The target is a STAS/SEC14 domain-containing protein from Nesterenkonia. Its binding site is a largely helical surface, with hydrophobic side chains bordered by lysines and a loop that offers backbone hydrogen bonds.

Target sequence: MIEILQSPDHVVAIRVSGEVDKQEWENVTAAVGEALEEHEQVSMYINLADLDSMTAGAVLEDTKFSLKNLGNLDQFARIAVVATADWVEKATTAGEKLLPGAETKVFSPSEDEAALAWATGS

Starting 68-residue minibinder: HISREAIEGYGSEAFPRSLTPRRLRRLREAARRSPEERDRVIDEVAREILREFLAEVRRMEAAEAAAQ

Structure prediction before any mutation:
Amino acid sequence: MIEILQSPDHVVAIRVSGEVDKQEWENVTAAVGEALEEHEQVSMYINLADLDSMTAGAVLEDTKFSLKNLGNLDQFARIAVVATADWVEKATTAGEKLLPGAETKVFSPSEDEAALAWATGS
Amino acid sequence: HISREAIEGYGSEAFPRSLTPRRLRRLREAARRSPEERDRVIDEVAREILREFLAEVRRMEAAEAAAQ
Repeated sequence: MIEILQSPDHVVAIRVSGEVDKQEWENVTAAVGEALEEHEQVSMYINLADLDSMTAGAVLEDTKFSLKNLGNLDQFARIAVVATADWVEKATTAGEKLLPGAETKVFSPSEDEAALAWATGS
Repeated sequence: HISREAIEGYGSEAFPRSLTPRRLRRLREAARRSPEERDRVIDEVAREILREFLAEVRRMEAAEAAAQ
């Protein structure tokens, strides 16, 4: 399940829990698209601490989104990811390789408030 | 469905490894032609990458079952 959280207009903030399907991921990409209609850059806060699984369709849509944005990485300013301690190192490495144009930072669940503040660009 | 552990390995290792110079050239060349061609090639490449990853997952699961 994906919950879209209240956030400033230039930030798409989501909390992910349980299983994520294709439709839920499409709702996130639609929210990003709406934000880009009013802002040259969008930042994201993505809390993955409670993620259990994704459908194959959801992974496909995530892959397509990632490929689409490789050529237009200037559309993202900051991407904050909240993940469990075991995953932090791997998520940091992946972010540096996949999103070199955006500032990507990974936070532990205990740093949740700092992650959202950082994504906002305070 | 794909487990969190598999998703983590996909995002950190398998997907980055799959972005070969050849695939990146395909995407870049398609983007130069038109937005429609870029979207078509993105879909093709994404499906190739995911198919390869899922086949790898199936092979690993089969190897674990055979090792019992």

All structures and binding effects described here are computed rather than measured. Initially, the binder's Ile2 and Arg4 pair with the backbone of target Met54 and Asp52. Its first helix reaches target Trp87 and Leu98, and its third lies along target Val59 to Lys68. Each candidate is compared with the parent sequence, the best design so far.

The first candidate, His1Gln/Gly11Leu, ranks higher and becomes the parent sequence. Binder position 1 trades contact with target Ser53 for glancing contacts with Glu19, Met54 and Thr55, while the new Leu11 rests against target Trp87. Replacing glycine may add hydrophobic contact and steady the first helix, but neither mutation is tested alone.

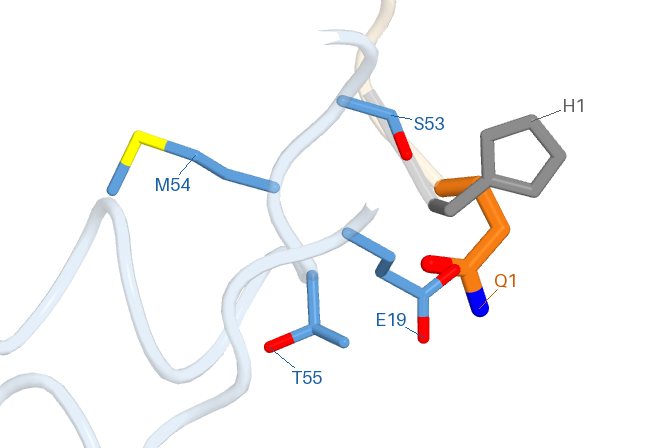
His1Gln beside target Glu19, Ser53, Met54 and Thr55, with the old side chain gray, the new one orange and target residues blue. These views use one predicted model apiece and draw its polar contacts as dashes; a bond that most other predictions lack is treated as absent in the text.

With Gly9Tyr/Ser12Phe/Asp39Glu, predicted affinity rises, and all three mutations are carried forward. In the binder's first helix, Tyr9 gains contact with target Trp87, and position 12 moves from target Lys90 to Val81, Ala83, Trp87 and Val106. Covering this nonpolar patch with aromatic rings is a plausible cause. Binder position 39 makes no lasting contact before or after.

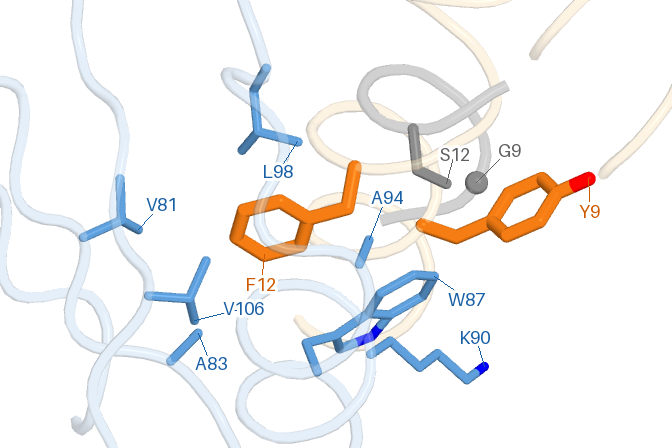
Ser12Phe and Gly9Tyr with target Val81, Ala83, Trp87, Lys90 and Val106.

Glu8Phe ranks better and joins the parent sequence. This first-helix position gives up hydrogen bonds to target Thr84 but stays against Thr84 and Trp87 and now reaches Leu48. Binder Arg4 also gains a hydrogen bond to the backbone of target Ala49. The ring probably suits these surroundings better than a carboxylate, which is costly to withdraw from water.

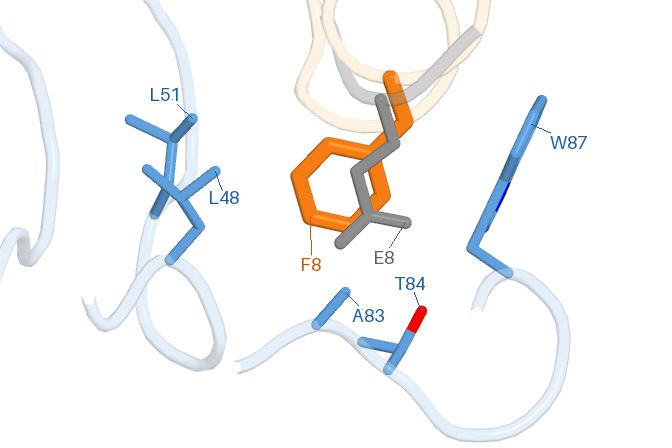
Glu8Phe among target Leu48, Leu51, Ala83, Thr84 and Trp87.

Predicted binding is far weaker for Gln1His/Phe8Glu/Arg33Leu, which is discarded. Binder Glu8 recovers a hydrogen bond to target Thr84 but loses Leu48, and His1 lacks the bond that Gln1 now makes to target Ser53. Binder position 33 stays off the interface. Losing the phenylalanine likely contributes, given its benefit alone.

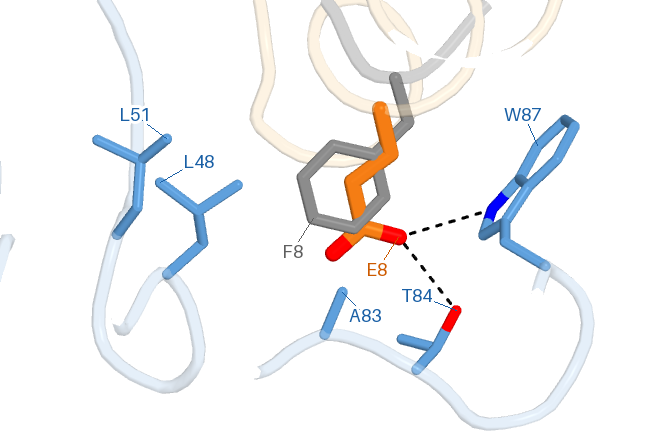
Phe8Glu with target Leu48, Thr84 and Trp87.

Leu50Val leaves predicted affinity essentially unchanged and is not adopted. From the binder's third helix, valine preserves contact with target Val59 and Leu60 and adds Thr63, so a somewhat smaller hydrophobic side chain appears sufficient.

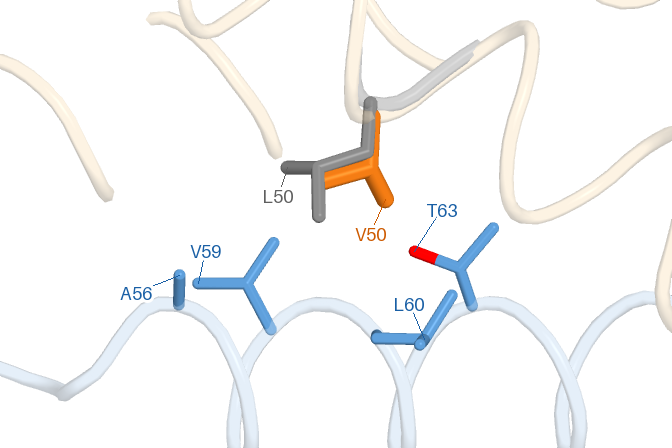
Leu50Val near target Val59, Leu60 and Thr63.

Tyr10Gln/Glu13Lys/Ala46Leu ranks far lower and is dropped. Its position on the target cannot be reliably modelled, so only the old contacts offer clues. In the parent sequence, Tyr10 touches target Val59 and hydrogen-bonds to Thr63, Glu13 forms a salt bridge with target Lys90, and Ala46 sits against target Thr63 and Lys64. Lost interactions or crowding by leucine could be responsible.

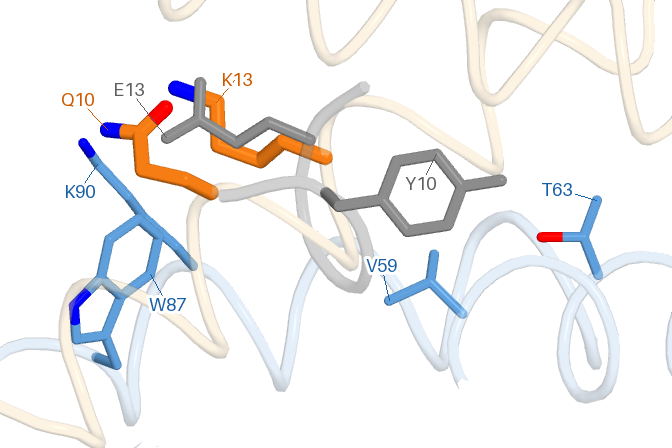
Glu13Lys and Tyr10Gln, overlaid on the parent sequence's pose, with target Val59, Thr63, Trp87 and Lys90.

For Gln1Tyr/Ile2Ala/Leu19Val, predicted affinity falls sharply, and the parent sequence stands. Binder Tyr1 meets target Thr55 but lacks glutamine's hydrogen bonds to Glu19 and Ser53. Binder Ala2 loses the backbone pairing with target Met54 and the contacts with Ala56 and Val59. A loosened N-terminus probably outweighs the closer fit of binder loop residue Val19 against target Leu70 and Leu98.

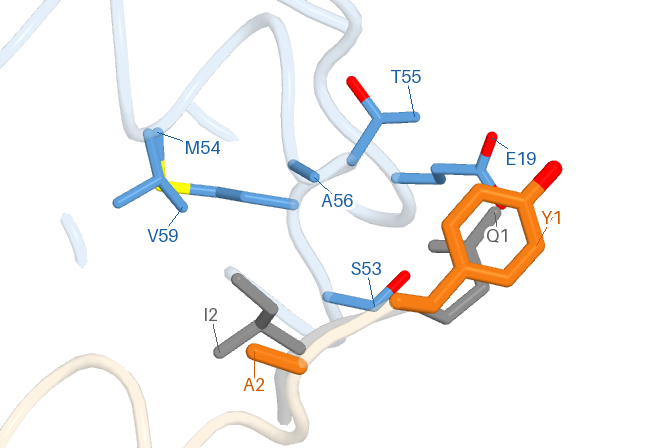
Ile2Ala and Gln1Tyr with target Glu19, Ser53, Met54, Ala56 and Val59.

Phe8Tyr ranks about level, so phenylalanine stays. Tyrosine retains the contacts with target Leu48, Thr84 and Trp87, reaches Ala83, and hydrogen-bonds to the backbone of Leu48 and Thr84. Those bonds may only repay the cost of burying its hydroxyl.

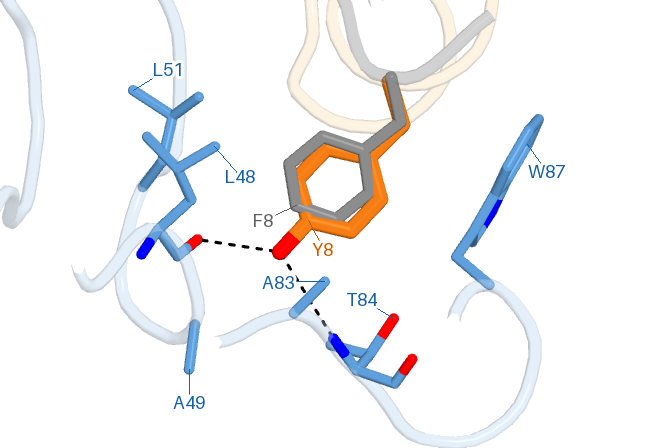
Phe8Tyr among target Leu48, Ala83, Thr84 and Trp87.

Gly9's replacement is revisited in Tyr9Asp/Phe15Tyr/Leu50Ala, which ranks worse and is set aside. Binder Asp9 only grazes target Trp87, and Ala50 keeps target Leu60 but loses Val59. In the first helix, Tyr15 adds a hydrogen bond to target Ser66 and contact with Leu98. Reduced hydrophobic coverage at binder positions 9 and 50 may explain the decline, though the effects cannot be separated.

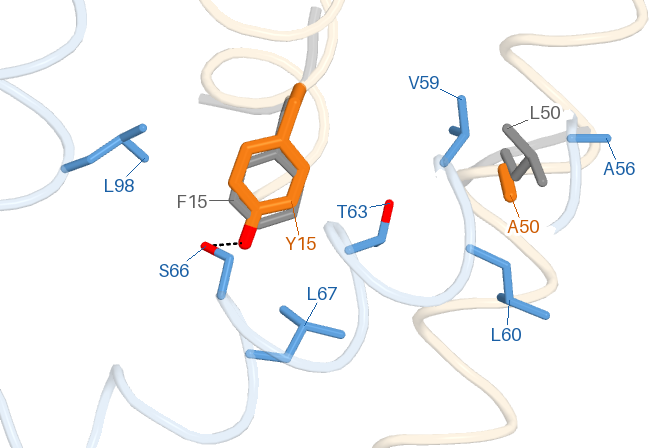
Phe15Tyr and Leu50Ala with target Val59, Leu60, Ser66 and Leu98.

Predicted affinity decreases greatly with Gln1Leu/Ile7Asn/Phe12Trp, and none is kept. Binder position 1 loses its hydrogen bonds, and Asn7 retains target Met54 but loses Leu51 and Ser53. Binder Trp12 shifts from target Trp87 and Ala94 toward Glu96, Leu98, Thr104 and Val106. The larger ring may not fit the original site, and polar asparagine probably covers the target loop poorly.

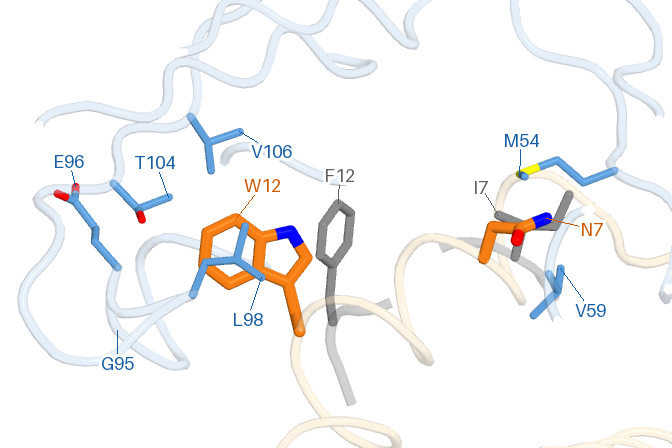
Phe12Trp and Ile7Asn with target Met54, Glu96, Leu98, Thr104 and Val106.

The candidate Phe15Tyr/Arg38Trp/Ala46His ranks much worse and is rejected. Binder Tyr15 keeps phenylalanine's contacts, but in the third helix Trp38 loses arginine's hydrogen bond to the backbone of target Lys68. Binder His46 touches more of the target than alanine does, yet its neighbours Ile42, Arg47 and Leu50 lose target Lys64, Leu60 and Val59, respectively. This suggests that bulk at position 46 wedges the helices apart.

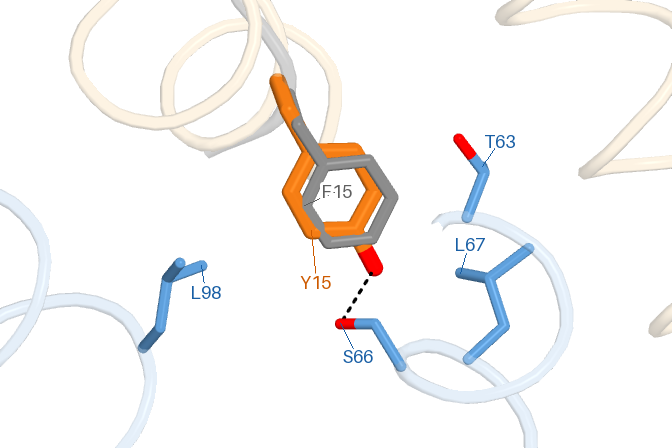
Phe15Tyr beside target Thr63, Ser66, Leu67 and Leu98.

With Arg4Lys/Phe12Ile/Pro16Tyr, all in the first helix, predicted binding is about the same, and the parent sequence remains. Binder Lys4 preserves the backbone pairing with target Asp52, which needs no particular side-chain atoms. Binder Ile12 moves toward target Lys90, Thr93 and Lys97, Phe8 picks up target Ala91 and Ala94, and Tyr16 loses target Leu98. Gains and losses seem to balance.

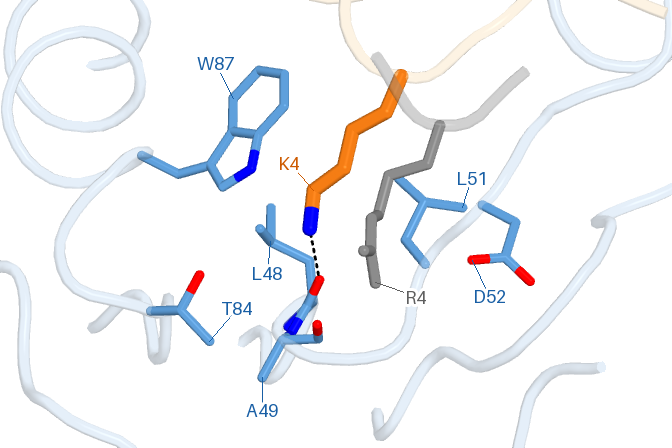
Arg4Lys with target Leu48, Ala49, Leu51, Asp52 and Trp87.

Glu13Lys/Leu24Ile makes no clear difference to the ranking and is not retained. Binder Lys13 still touches target Trp87 but loses the salt bridge to Lys90, which binder Glu5 takes over, perhaps compensating. In the binder's second helix, position 24 loses only a faint contact with target Leu70.

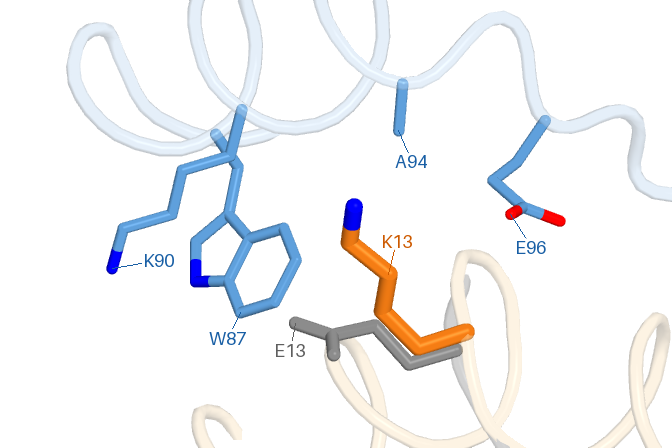
Glu13Lys near target Trp87 and Lys90.

Predicted binding is weaker with Ile2Trp/Leu50Phe, so neither mutation is taken up. Binder Trp2 keeps its backbone bond to target Met54 and its contact with Val59, but loses Ala56, which binder Phe50 now reaches. The contacts do not clearly explain the decline, although the large rings may crowd the same patch.

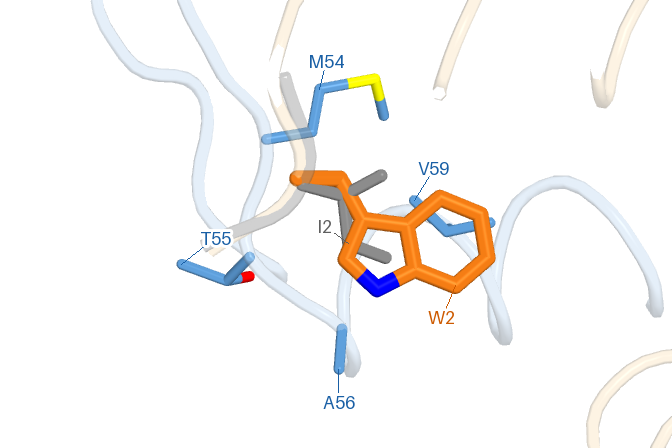
Ile2Trp beside target Met54, Ala56 and Val59.

Tyr9Val ranks on a par with the parent sequence, which keeps its tyrosine. Both side chains lie against target Trp87, suggesting that nonpolar contact suffices here without an aromatic ring.

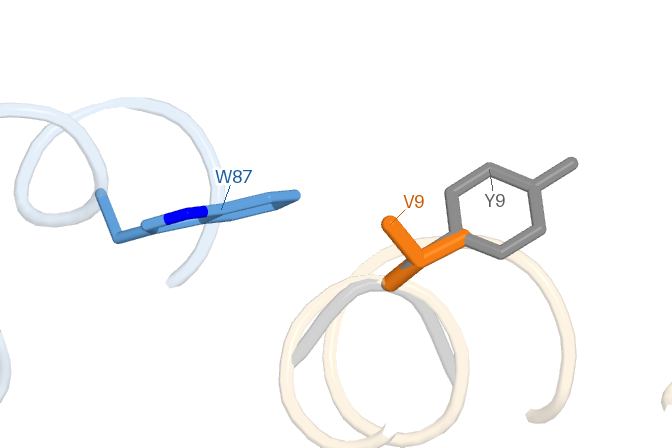
Tyr9Val beside target Trp87.

For Ile2Leu/Tyr10Asn/Phe15Leu, predicted affinity falls, and the candidate is dropped. Binder Leu2 keeps the backbone pairing but loses target Ala56. Binder Asn10 loses the hydrogen bond to target Thr63 and merely brushes Val59, while Leu15 loses target Leu67 and only skims Thr63 and Ser66. The shorter side chains at positions 10 and 15 probably leave this target helix poorly covered.

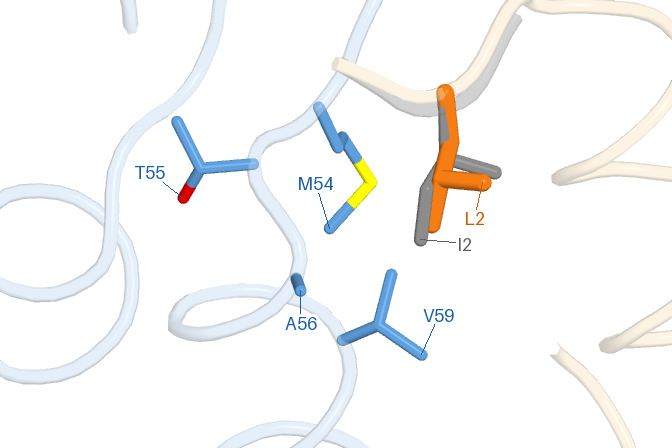
Ile2Leu with target Met54, Ala56 and Val59.

The best design overall carries His1Gln/Glu8Phe/Gly9Tyr/Gly11Leu/Ser12Phe/Asp39Glu. It ranks far higher than the start, and its interface is predicted with confidence.

Final sequence: QISREAIFYYLFEAFPRSLTPRRLRRLREAARRSPEERERVIDEVAREILREFLAEVRRMEAAEAAAQ

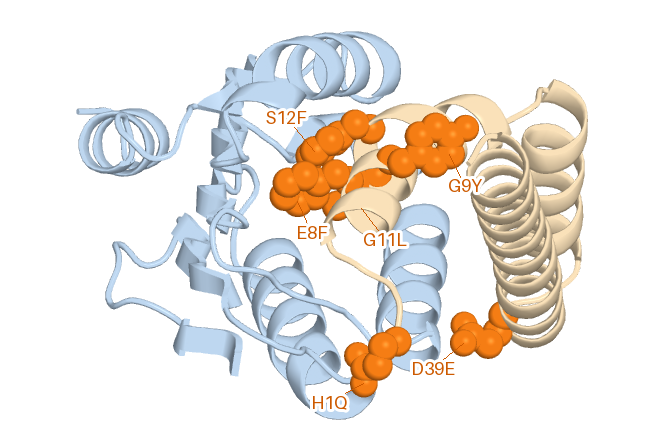
The final complex, with the target pale blue, the binder pale orange and side chains that differ from the start as orange spheres.

The predictions favor a binder that surrounds target Trp87 with hydrophobic side chains. The clearest evidence is at binder position 8, where phenylalanine outranks glutamate and tyrosine serves equally well. Position 9 accepts tyrosine or valine, and position 12 suits phenylalanine, with isoleucine tolerated in one combination. Along the target loop, the favored binder keeps a hydrogen-bonding Gln1, isoleucines at 2 and 7, and backbone pairing through positions 2 and 4. Against the target helix from Val59 to Lys68, it keeps aromatic Tyr10 and Phe15, a hydrogen-bonding Arg38, a small Ala46, and leucine or valine at 50. Binder Ile42, Val45 and the salt bridge from Asp43 to target Lys64 also line this helix but are untested.

The cautions come mostly from combined mutations and are less certain. The predictions disfavor acidic residues at binder positions 8 and 9, shortened side chains at 2, 7, 10 and 15, tryptophan at 2 or 12, and added bulk at 46. On the whole, they favor well-fitted nonpolar contact and intact backbone pairing over additional side-chain hydrogen bonds.